# A helical minibinder against a bacterial globin domain

## The starting design and its binding site

The starting design was a 71-residue minibinder that laid two of its three helices against a globin domain-containing protein from the Bacteroidota/Chlorobiota group. All structures and binding effects described here were computed, and none was measured.

Target sequence: MTPRQQELVRTSFLLVQSQQSRITELLYEELFRLEPASKALFRGDISEQQKKLMRMLQIAIENIDNKVELQTMLFNLGMIHQSYGVEEHHFVSFGKSLNFALKSVLKEAFTPEVEASWLAAYHYFAVTMKNFPHSSDTVQLPHN

Starting binder sequence: MKKKKKKFKKLAKKLRKALRKVEKELEKDGASDEEISYVLFLMSKEFFKKNFPNYTKEEIDLLAIEFYEER

Predicted starting complex, target first:
């Protein structure tokens, strides 16, 4: 992810900061359309869990240029998501749903360069979360 | 509830201090960002396990989320 892409993600997310509830609504409507069974991954109050996930996304974006803090946070999130049974196809569907929600809200501001920047950022988030360290005795960083 | 929040806030402050100190030492020793993040992750994982041994996995996960929300 280039510094230009980091800037575009951060600035475009600031443009829709007042519409975070709308983004959350659109994202999860699309996610549940793509992954109907994924509702079972939300334990307890779905609305509160959705808000927490969006808050974590916001914090990740705020730290997008602080690689150590971002990676440390993403490792912790990856560990938590694995414990809830999140699998590869859920990460793929979440990324598609995020792109849909951002496109719907940003409209003309969601230029090809902004969209490519978000795809790169989400790819980095998802890969880092999936590759969190599992054991201190055996460090394996899956490649690909 | 108030007692658990006070314990968590005190421990979170202690953990942030320790993580910052280790980060600076590893930077000084020439560690990569990936190596530093790996160490800080393992430290935080072990810290929560050690200080909350009677908590369920779900309770530990919620504390980890709260730790990042209160930065």
């Amino acid at each position: 992810m280039t510094p230009r892409q980091q800037e575009l993600v951060r600035t475009s997310f600031l443009l829709v900061q007042s519409q975070q509830s709308r983004i959350t609504e659109l994202l999860y409507e699309e996610l549940f359309r793509l992954e109907p069974a994924s509702k079972a991954l939300f334990r307890g109050d779905i609305s509160e869990q959705q808000k927490k996930l969006m808050r974590m996304l916001q914090i990740a974006i705020e730290n997008i240029d602080n690689k150590v803090e971002l990676q440390t946070m993403l490792f912790n999130l990856g560990m938590i998501h694995q414990s809830y049974g999140v699998e590869e196809h859920h990460f793929v569907s979440f990324g598609k749903s995020l792109n849909f929600a951002l496109k719907s809200v940003l409209k003309e501001a969601f230029t090809p360069e902004v969209e490519a920047s978000w795809l790169a950022a989400y790819h980095y988030f998802a890969v880092t979360m999936k590759n969190f360290p599992h054991s201190s005795d055996t460090v394996q960083l899956p490649h690909n | 509830m108030k007692k658990k929040k006070k314990k968590f806030k005190k421990l979170a402050k202690k953990l942030r201090k320790a993580l910052r100190k280790v980060e600076k030492e590893l930077e000084k020793d020439g560690a990569s960002d990936e190596e530093i993040s790996y160490v800080l992750f393992l430290m935080s994982k072990e810290f929560f396990k050690k200080n909350f041994p009677n908590y369920t996995k779900e309770e530990i996960d919620l504390l980890a989320i709260e730790f990042y929300e209160e930065r």

Binder helix 2 bridged a helical face of the target and its C-terminal loop. Its Asp33 and Ile36 rested on target Val68, whose backbone formed a hydrogen bond with binder Ser37. Binder Phe41 lay among target Phe75, Asn76, Met79, Phe132 and Pro133, while binder Tyr38 reached Pro133 and Val139 in the loop. On helix 3, Ile65 met target Met56 and Ile80, and Tyr68 lay against target Met73 and hydrogen-bonded to target Asn76.

Each candidate was made from the best design so far, the current lead, and compared with it. All substitutions were in the binder.

## Helix 3 and the target's C-terminal loop

The first candidate changed Lys57 to Ile on helix 3, where the lysine only grazed target Ser83. The predicted effect was negative, and the starting design remained the lead. The variant could not be placed reliably on the target. So light a contact hardly explains this, although a branched hydrophobic side chain may be poorly suited to the edge of the interface.

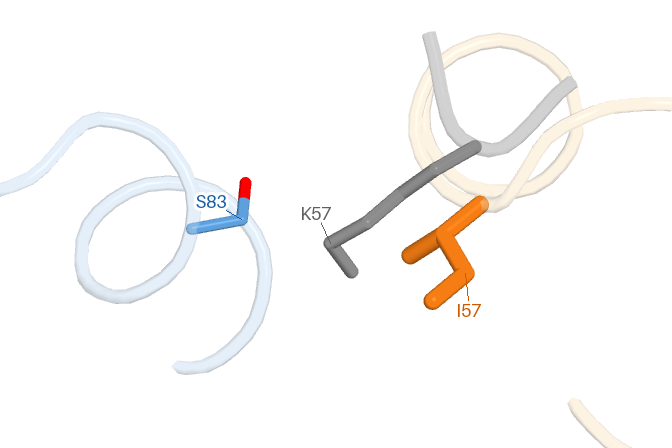
Lys57 to Ile near target Ser83, overlaid on the earlier design's pose, with the old side chain gray, the new one orange and target residues blue. Here and below, any dashes link polar atoms that lie close in one sampled model; only those that persist from model to model count as bonds in the text.

Next came Leu42 to Phe on helix 2, replacing a residue with no stable target contact. This had a positive predicted effect and became the current lead. The ring lay against target Pro133, Ser135 and Ser136, suggesting that its greater reach and flat surface suited the loop. Elsewhere, binder Tyr38 met target Phe75, binder Asp61 met target Met79, and binder Glu58 gained a hydrogen bond to target Tyr84.

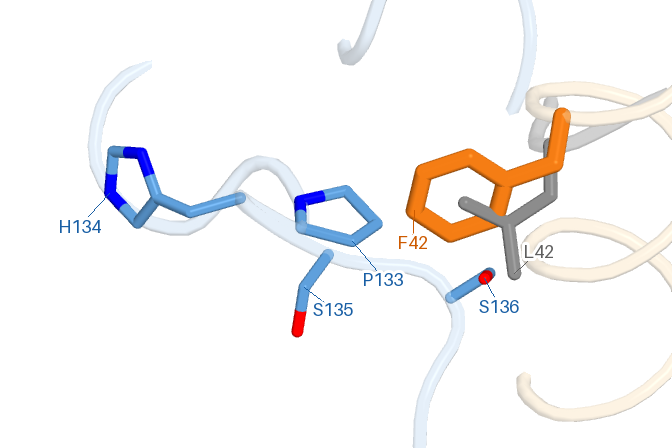
Leu42 to Phe beside target Pro133, His134, Ser135 and Ser136.

In this lead, binder Tyr68 rested on target Thr72 and Met73. Changing Tyr68 to Phe, which removes only the hydroxyl, had a strongly negative predicted effect and was not kept. No dependable binding pose emerged. The hydroxyl may have helped orient helix 3, but the starting hydrogen bond to target Asn76 was no longer a steady feature of the lead, so the contacts left the cause open.

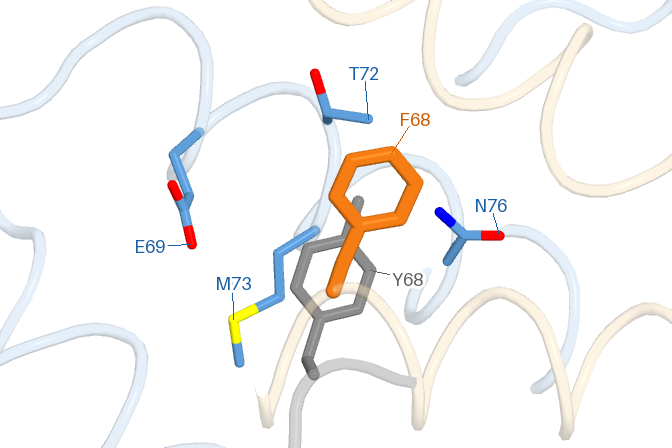
Tyr68 to Phe, overlaid on the earlier design's pose, with target Glu69, Thr72, Met73 and Asn76.

## Around the turn between helices 1 and 2

The substitution Ala31 to Gln enlarged a residue in the binder's connecting loop that brushed target Pro142. Its predicted effect was heavily negative, and alanine stayed. The model gave no trustworthy placement for this candidate. A long side chain might have crowded the target's tail or disturbed the binder's turn.

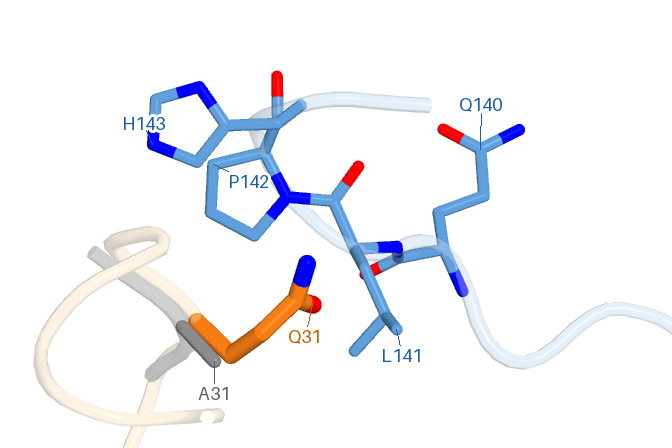
Ala31 to Gln, overlaid on the earlier design's pose, near target Gln140, Leu141, Pro142 and His143.

Early in helix 2, Glu35 made only glancing contact with target Val139, Gln140 and Leu141. For Glu35 to Gln the predicted effect was positive, and the candidate took over as lead. Glutamine settled against target Val139 and Leu141, although binder Glu69 lost contact with target Arg55. A neutral amide is easier to shield from water than a carboxylate, which probably favored it beside these hydrophobic residues.

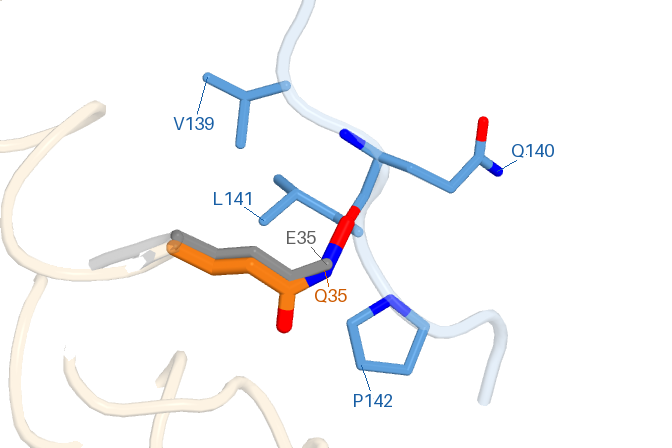
Glu35 to Gln alongside target Val139, Gln140, Leu141 and Pro142.

Asp29 to Lys reversed a charge on helix 1, at a position without lasting target contact. A positive predicted effect made this the new lead. The lysine formed no steady contact either, and a salt bridge between binder Arg71 and target Glu62 disappeared. Contacts therefore did not explain the gain, which may have reflected longer-range electrostatics or lysine's greater preference for helices.

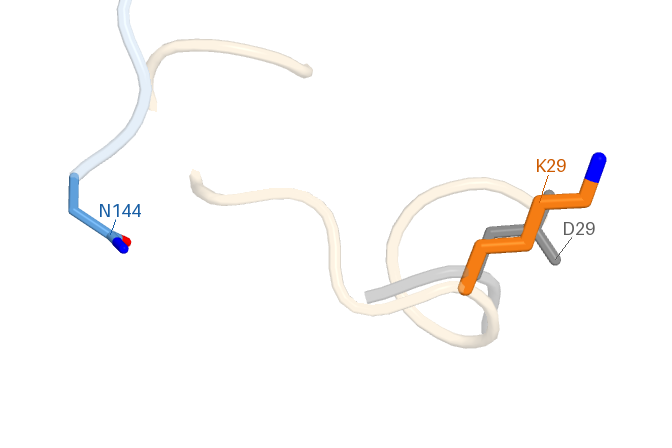
Asp29 to Lys, shown with target Asn144.

## Helix 3 on the target's helical face

Tyr68 to His put a smaller, more polar ring at the position lying on target Thr72 and Met73. The predicted effect was sharply negative, so the lead was unchanged. The binder's placement became uncertain, possibly because histidine offered too little nonpolar surface to the target methionine.

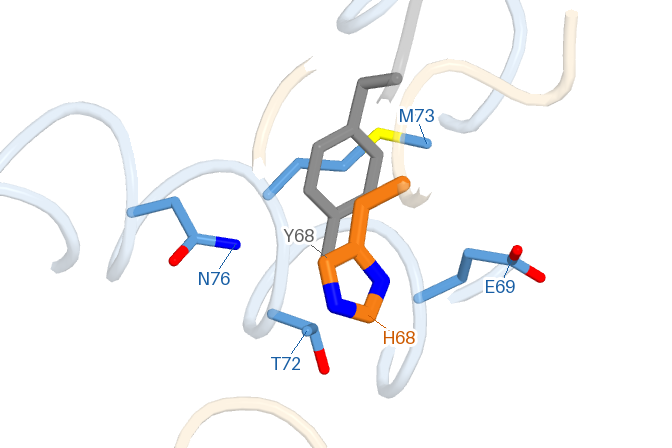
Tyr68 to His with target Glu69, Thr72, Met73 and Asn76.

Tyr68 to Phe was then tried in the lead that now carried Gln35 and Lys29, with the tyrosine still against target Thr72 and Met73. Again the predicted effect was large and negative, and the candidate was set aside. It lacked a reliable pose, indicating that an aromatic ring alone was insufficient in this sequence background.

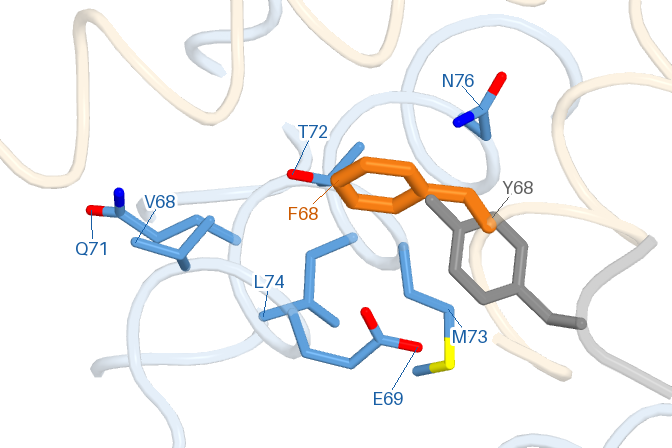
Tyr68 to Phe, overlaid on the earlier design's pose, near target Val68, Glu69, Thr72, Met73 and Asn76.

One helical turn away, Ala64 to Ile enlarged a residue that just reached target Asn76. The predicted effect was essentially neutral, and the substitution was not carried forward. Isoleucine contacted target Asn76 and Ile80, binder Ile65 met target Ile80, and binder Tyr68 recovered its contact and hydrogen bond with target Asn76. However, binder Glu58, Asp61 and Leu62 lost their respective interactions with target Tyr84, Met79 and Ile80. The added bulk seemed to trade contacts at one end of the helix for contacts at the other.

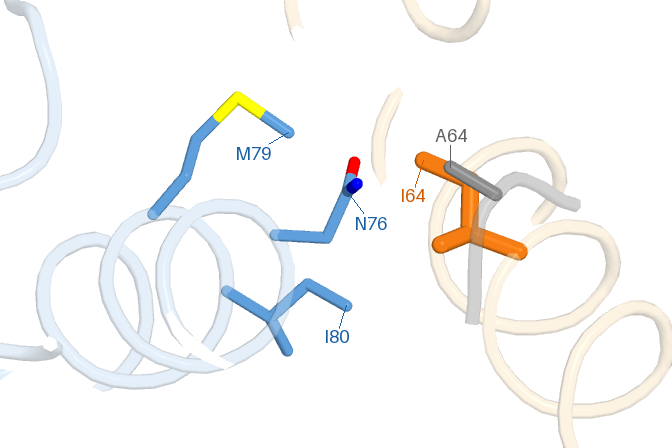
Ala64 to Ile facing target Asn76, Met79 and Ile80.

## The middle of helix 2

Binder Tyr38 lay against target Phe75 and Pro133. The candidate carrying Tyr38 to Arg showed a positive predicted effect and replaced the lead. Arginine kept only the proline contact, while binder Ile65 regained target Ile80. The long aliphatic part of arginine could plausibly stand in for the ring against the proline. Attraction to target Asp137 may also have contributed, although no salt bridge was seen.

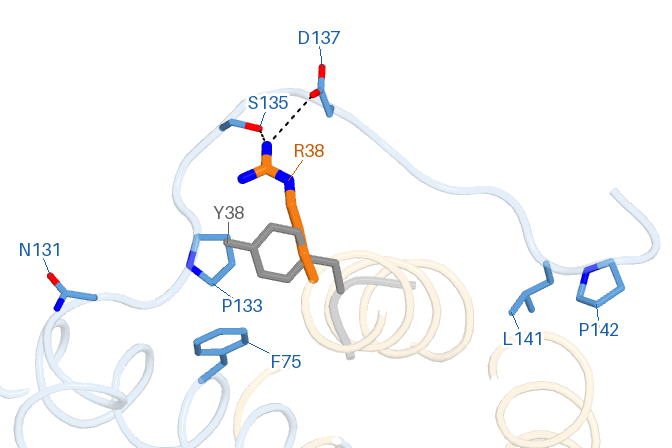
Tyr38 to Arg with target Phe75, Asn131, Pro133, Ser135, Asp137, Leu141 and Pro142.

Phe41 to Trp enlarged the central ring seated among target Phe75, Asn76, Met79 and Pro133. Here the predicted effect was strongly negative, and phenylalanine was retained. Tryptophan touched the same residues and binder Ala31 gained contact with target Pro142, but the hydrogen bond from binder Glu58 to target Tyr84 was lost. These modest changes did not account for the size of the effect. The indole may have been too large to sit comfortably.

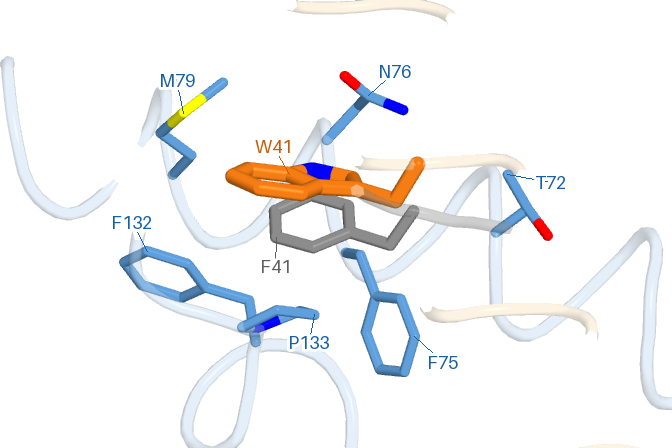
Phe41 to Trp among target Thr72, Phe75, Asn76, Met79, Phe132 and Pro133.

The neighboring ring, Phe42, now covered target Pro133, Ser135 and Val139. Phe42 to Asn produced a large negative predicted effect and was discarded. Asparagine merely skimmed target Pro133, Ser135 and Asp137, and binder Glu23, Glu58 and Leu62 lost their respective interactions with target Val68, Tyr84 and Ile80. Together with the earlier leucine, this suggested that the position needed a large nonpolar surface to engage the loop and steady the wider interface.

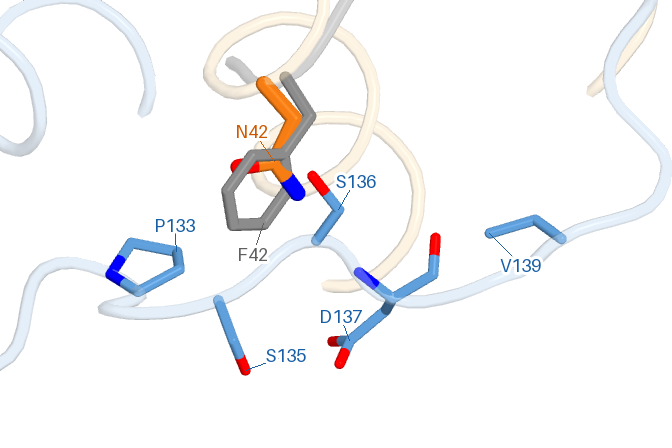
Phe42 to Asn beside target Pro133, Ser135, Ser136, Asp137 and Val139.

## Flanking positions on the three helices

One candidate combined Met43 to Leu on helix 2 with Lys57 to Val on helix 3. The methionine had no regular target contact, and the lysine lightly touched target Met79. The pair's predicted effect was negative, and neither was kept. Neither new residue engaged the target steadily. The result echoed that of isoleucine at position 57, but could not be assigned to either substitution alone.

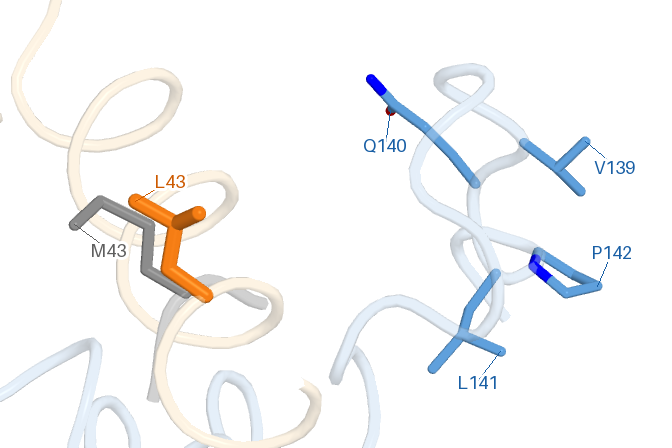
Met43 to Leu, shown with target Val139, Gln140, Leu141 and Pro142.

Ser37 to Ala removed the hydroxyl from a residue that hydrogen-bonded to the backbone of target Val68 and lay against target Gln71 and Phe75. With a roughly neutral predicted effect, the lead kept its serine. Alanine preserved the contacts with target Gln71 and Phe75, and a backbone hydrogen bond appeared between binder Glu34 and target Gln71. That bond, or alanine's helix preference, may have offset the loss.

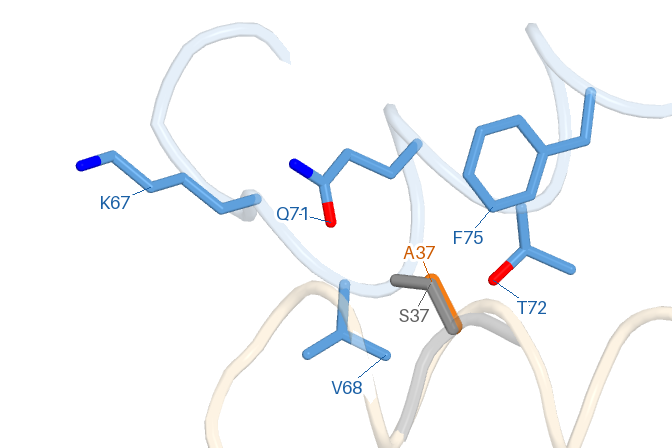
Ser37 to Ala near target Lys67, Val68, Gln71, Thr72 and Phe75.

Val39 to Leu lengthened a helix 2 residue that had no consistent target partner. The predicted effect was negligible, and valine remained. Leucine reached the fringes of target Val139 and Leu141, and binder Gln35 gained a hydrogen bond to the backbone of target Gln140. These peripheral additions were apparently too weak to matter.

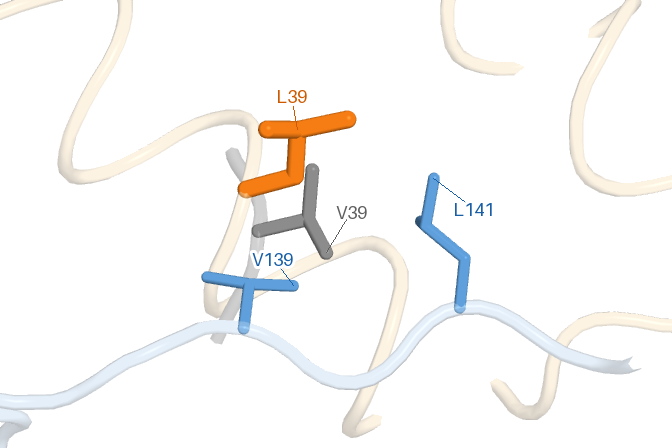
Val39 to Leu near target Val139 and Leu141.

Glu25 to Lys on helix 1 was paired with Tyr68 to Phe. The glutamate had no steady target contact, while the tyrosine still rested on target Thr72 and Met73. Together they had a positive predicted effect and gave a new lead. Lys25 made no stable target contact, and Phe68 lay against target Glu69, Thr72 and Met73. Because phenylalanine had fared poorly in earlier leads, its acceptance presumably depended on Lys25, the intervening Arg38, or both. Neither member of the pair could be credited separately.

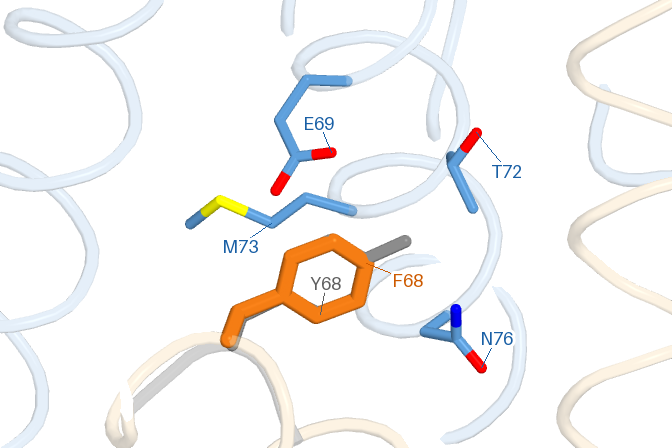
Tyr68 to Phe against target Glu69, Thr72, Met73 and Asn76.

## The complete interface

That candidate was the best design overall. It carried Glu25 to Lys, Asp29 to Lys, Glu35 to Gln, Tyr38 to Arg, Leu42 to Phe and Tyr68 to Phe. Its predicted binding was far better than that of the starting design, and its interface was modelled with confidence.

Final binder sequence: MKKKKKKFKKLAKKLRKALRKVEKKLEKKGASDEQISRVLFFMSKEFFKKNFPNYTKEEIDLLAIEFFEER

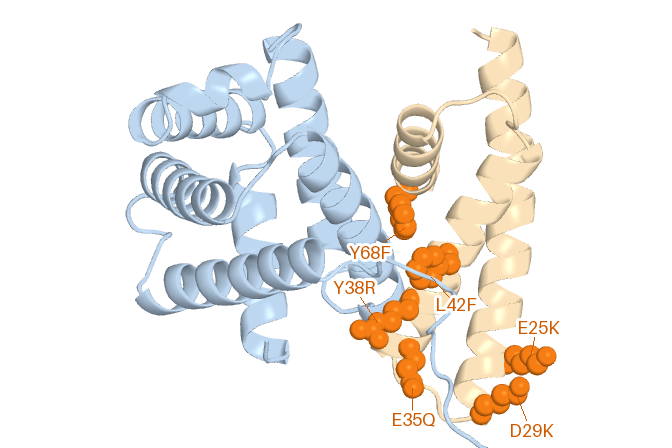
The final complex, with the target pale blue, the binder pale orange and side chains differing from the start as orange spheres.

The predictions favored an interface built on two adjacent binder phenylalanines: Phe41 against target Phe75, Asn76, Met79 and Pro133, and Phe42 along the target loop from Pro133 to Val139. Beside that loop, they preferred neutral glutamine at binder position 35 and arginine at 38. Serine or alanine served at position 37. On helix 3, binder Leu62 and Ile65 covered the hydrophobic patch around target Ile80, flanked by a hydrogen bond from binder Glu58 to target Tyr84 and a salt bridge from binder Glu69 to target Lys52, although these binder positions were never varied. Binder position 68 suited a six-membered aromatic ring over target Thr72 and Met73, with phenylalanine accepted only alongside Lys25 and Arg38.

Several retained substitutions made the binder more positive, which suggested a preference without establishing its cause. The predictions argued against tryptophan at binder position 41, a small polar residue at 42, histidine at 68, glutamine at 31 and isoleucine at 57, and offered no reward for extra bulk at 39 or 64.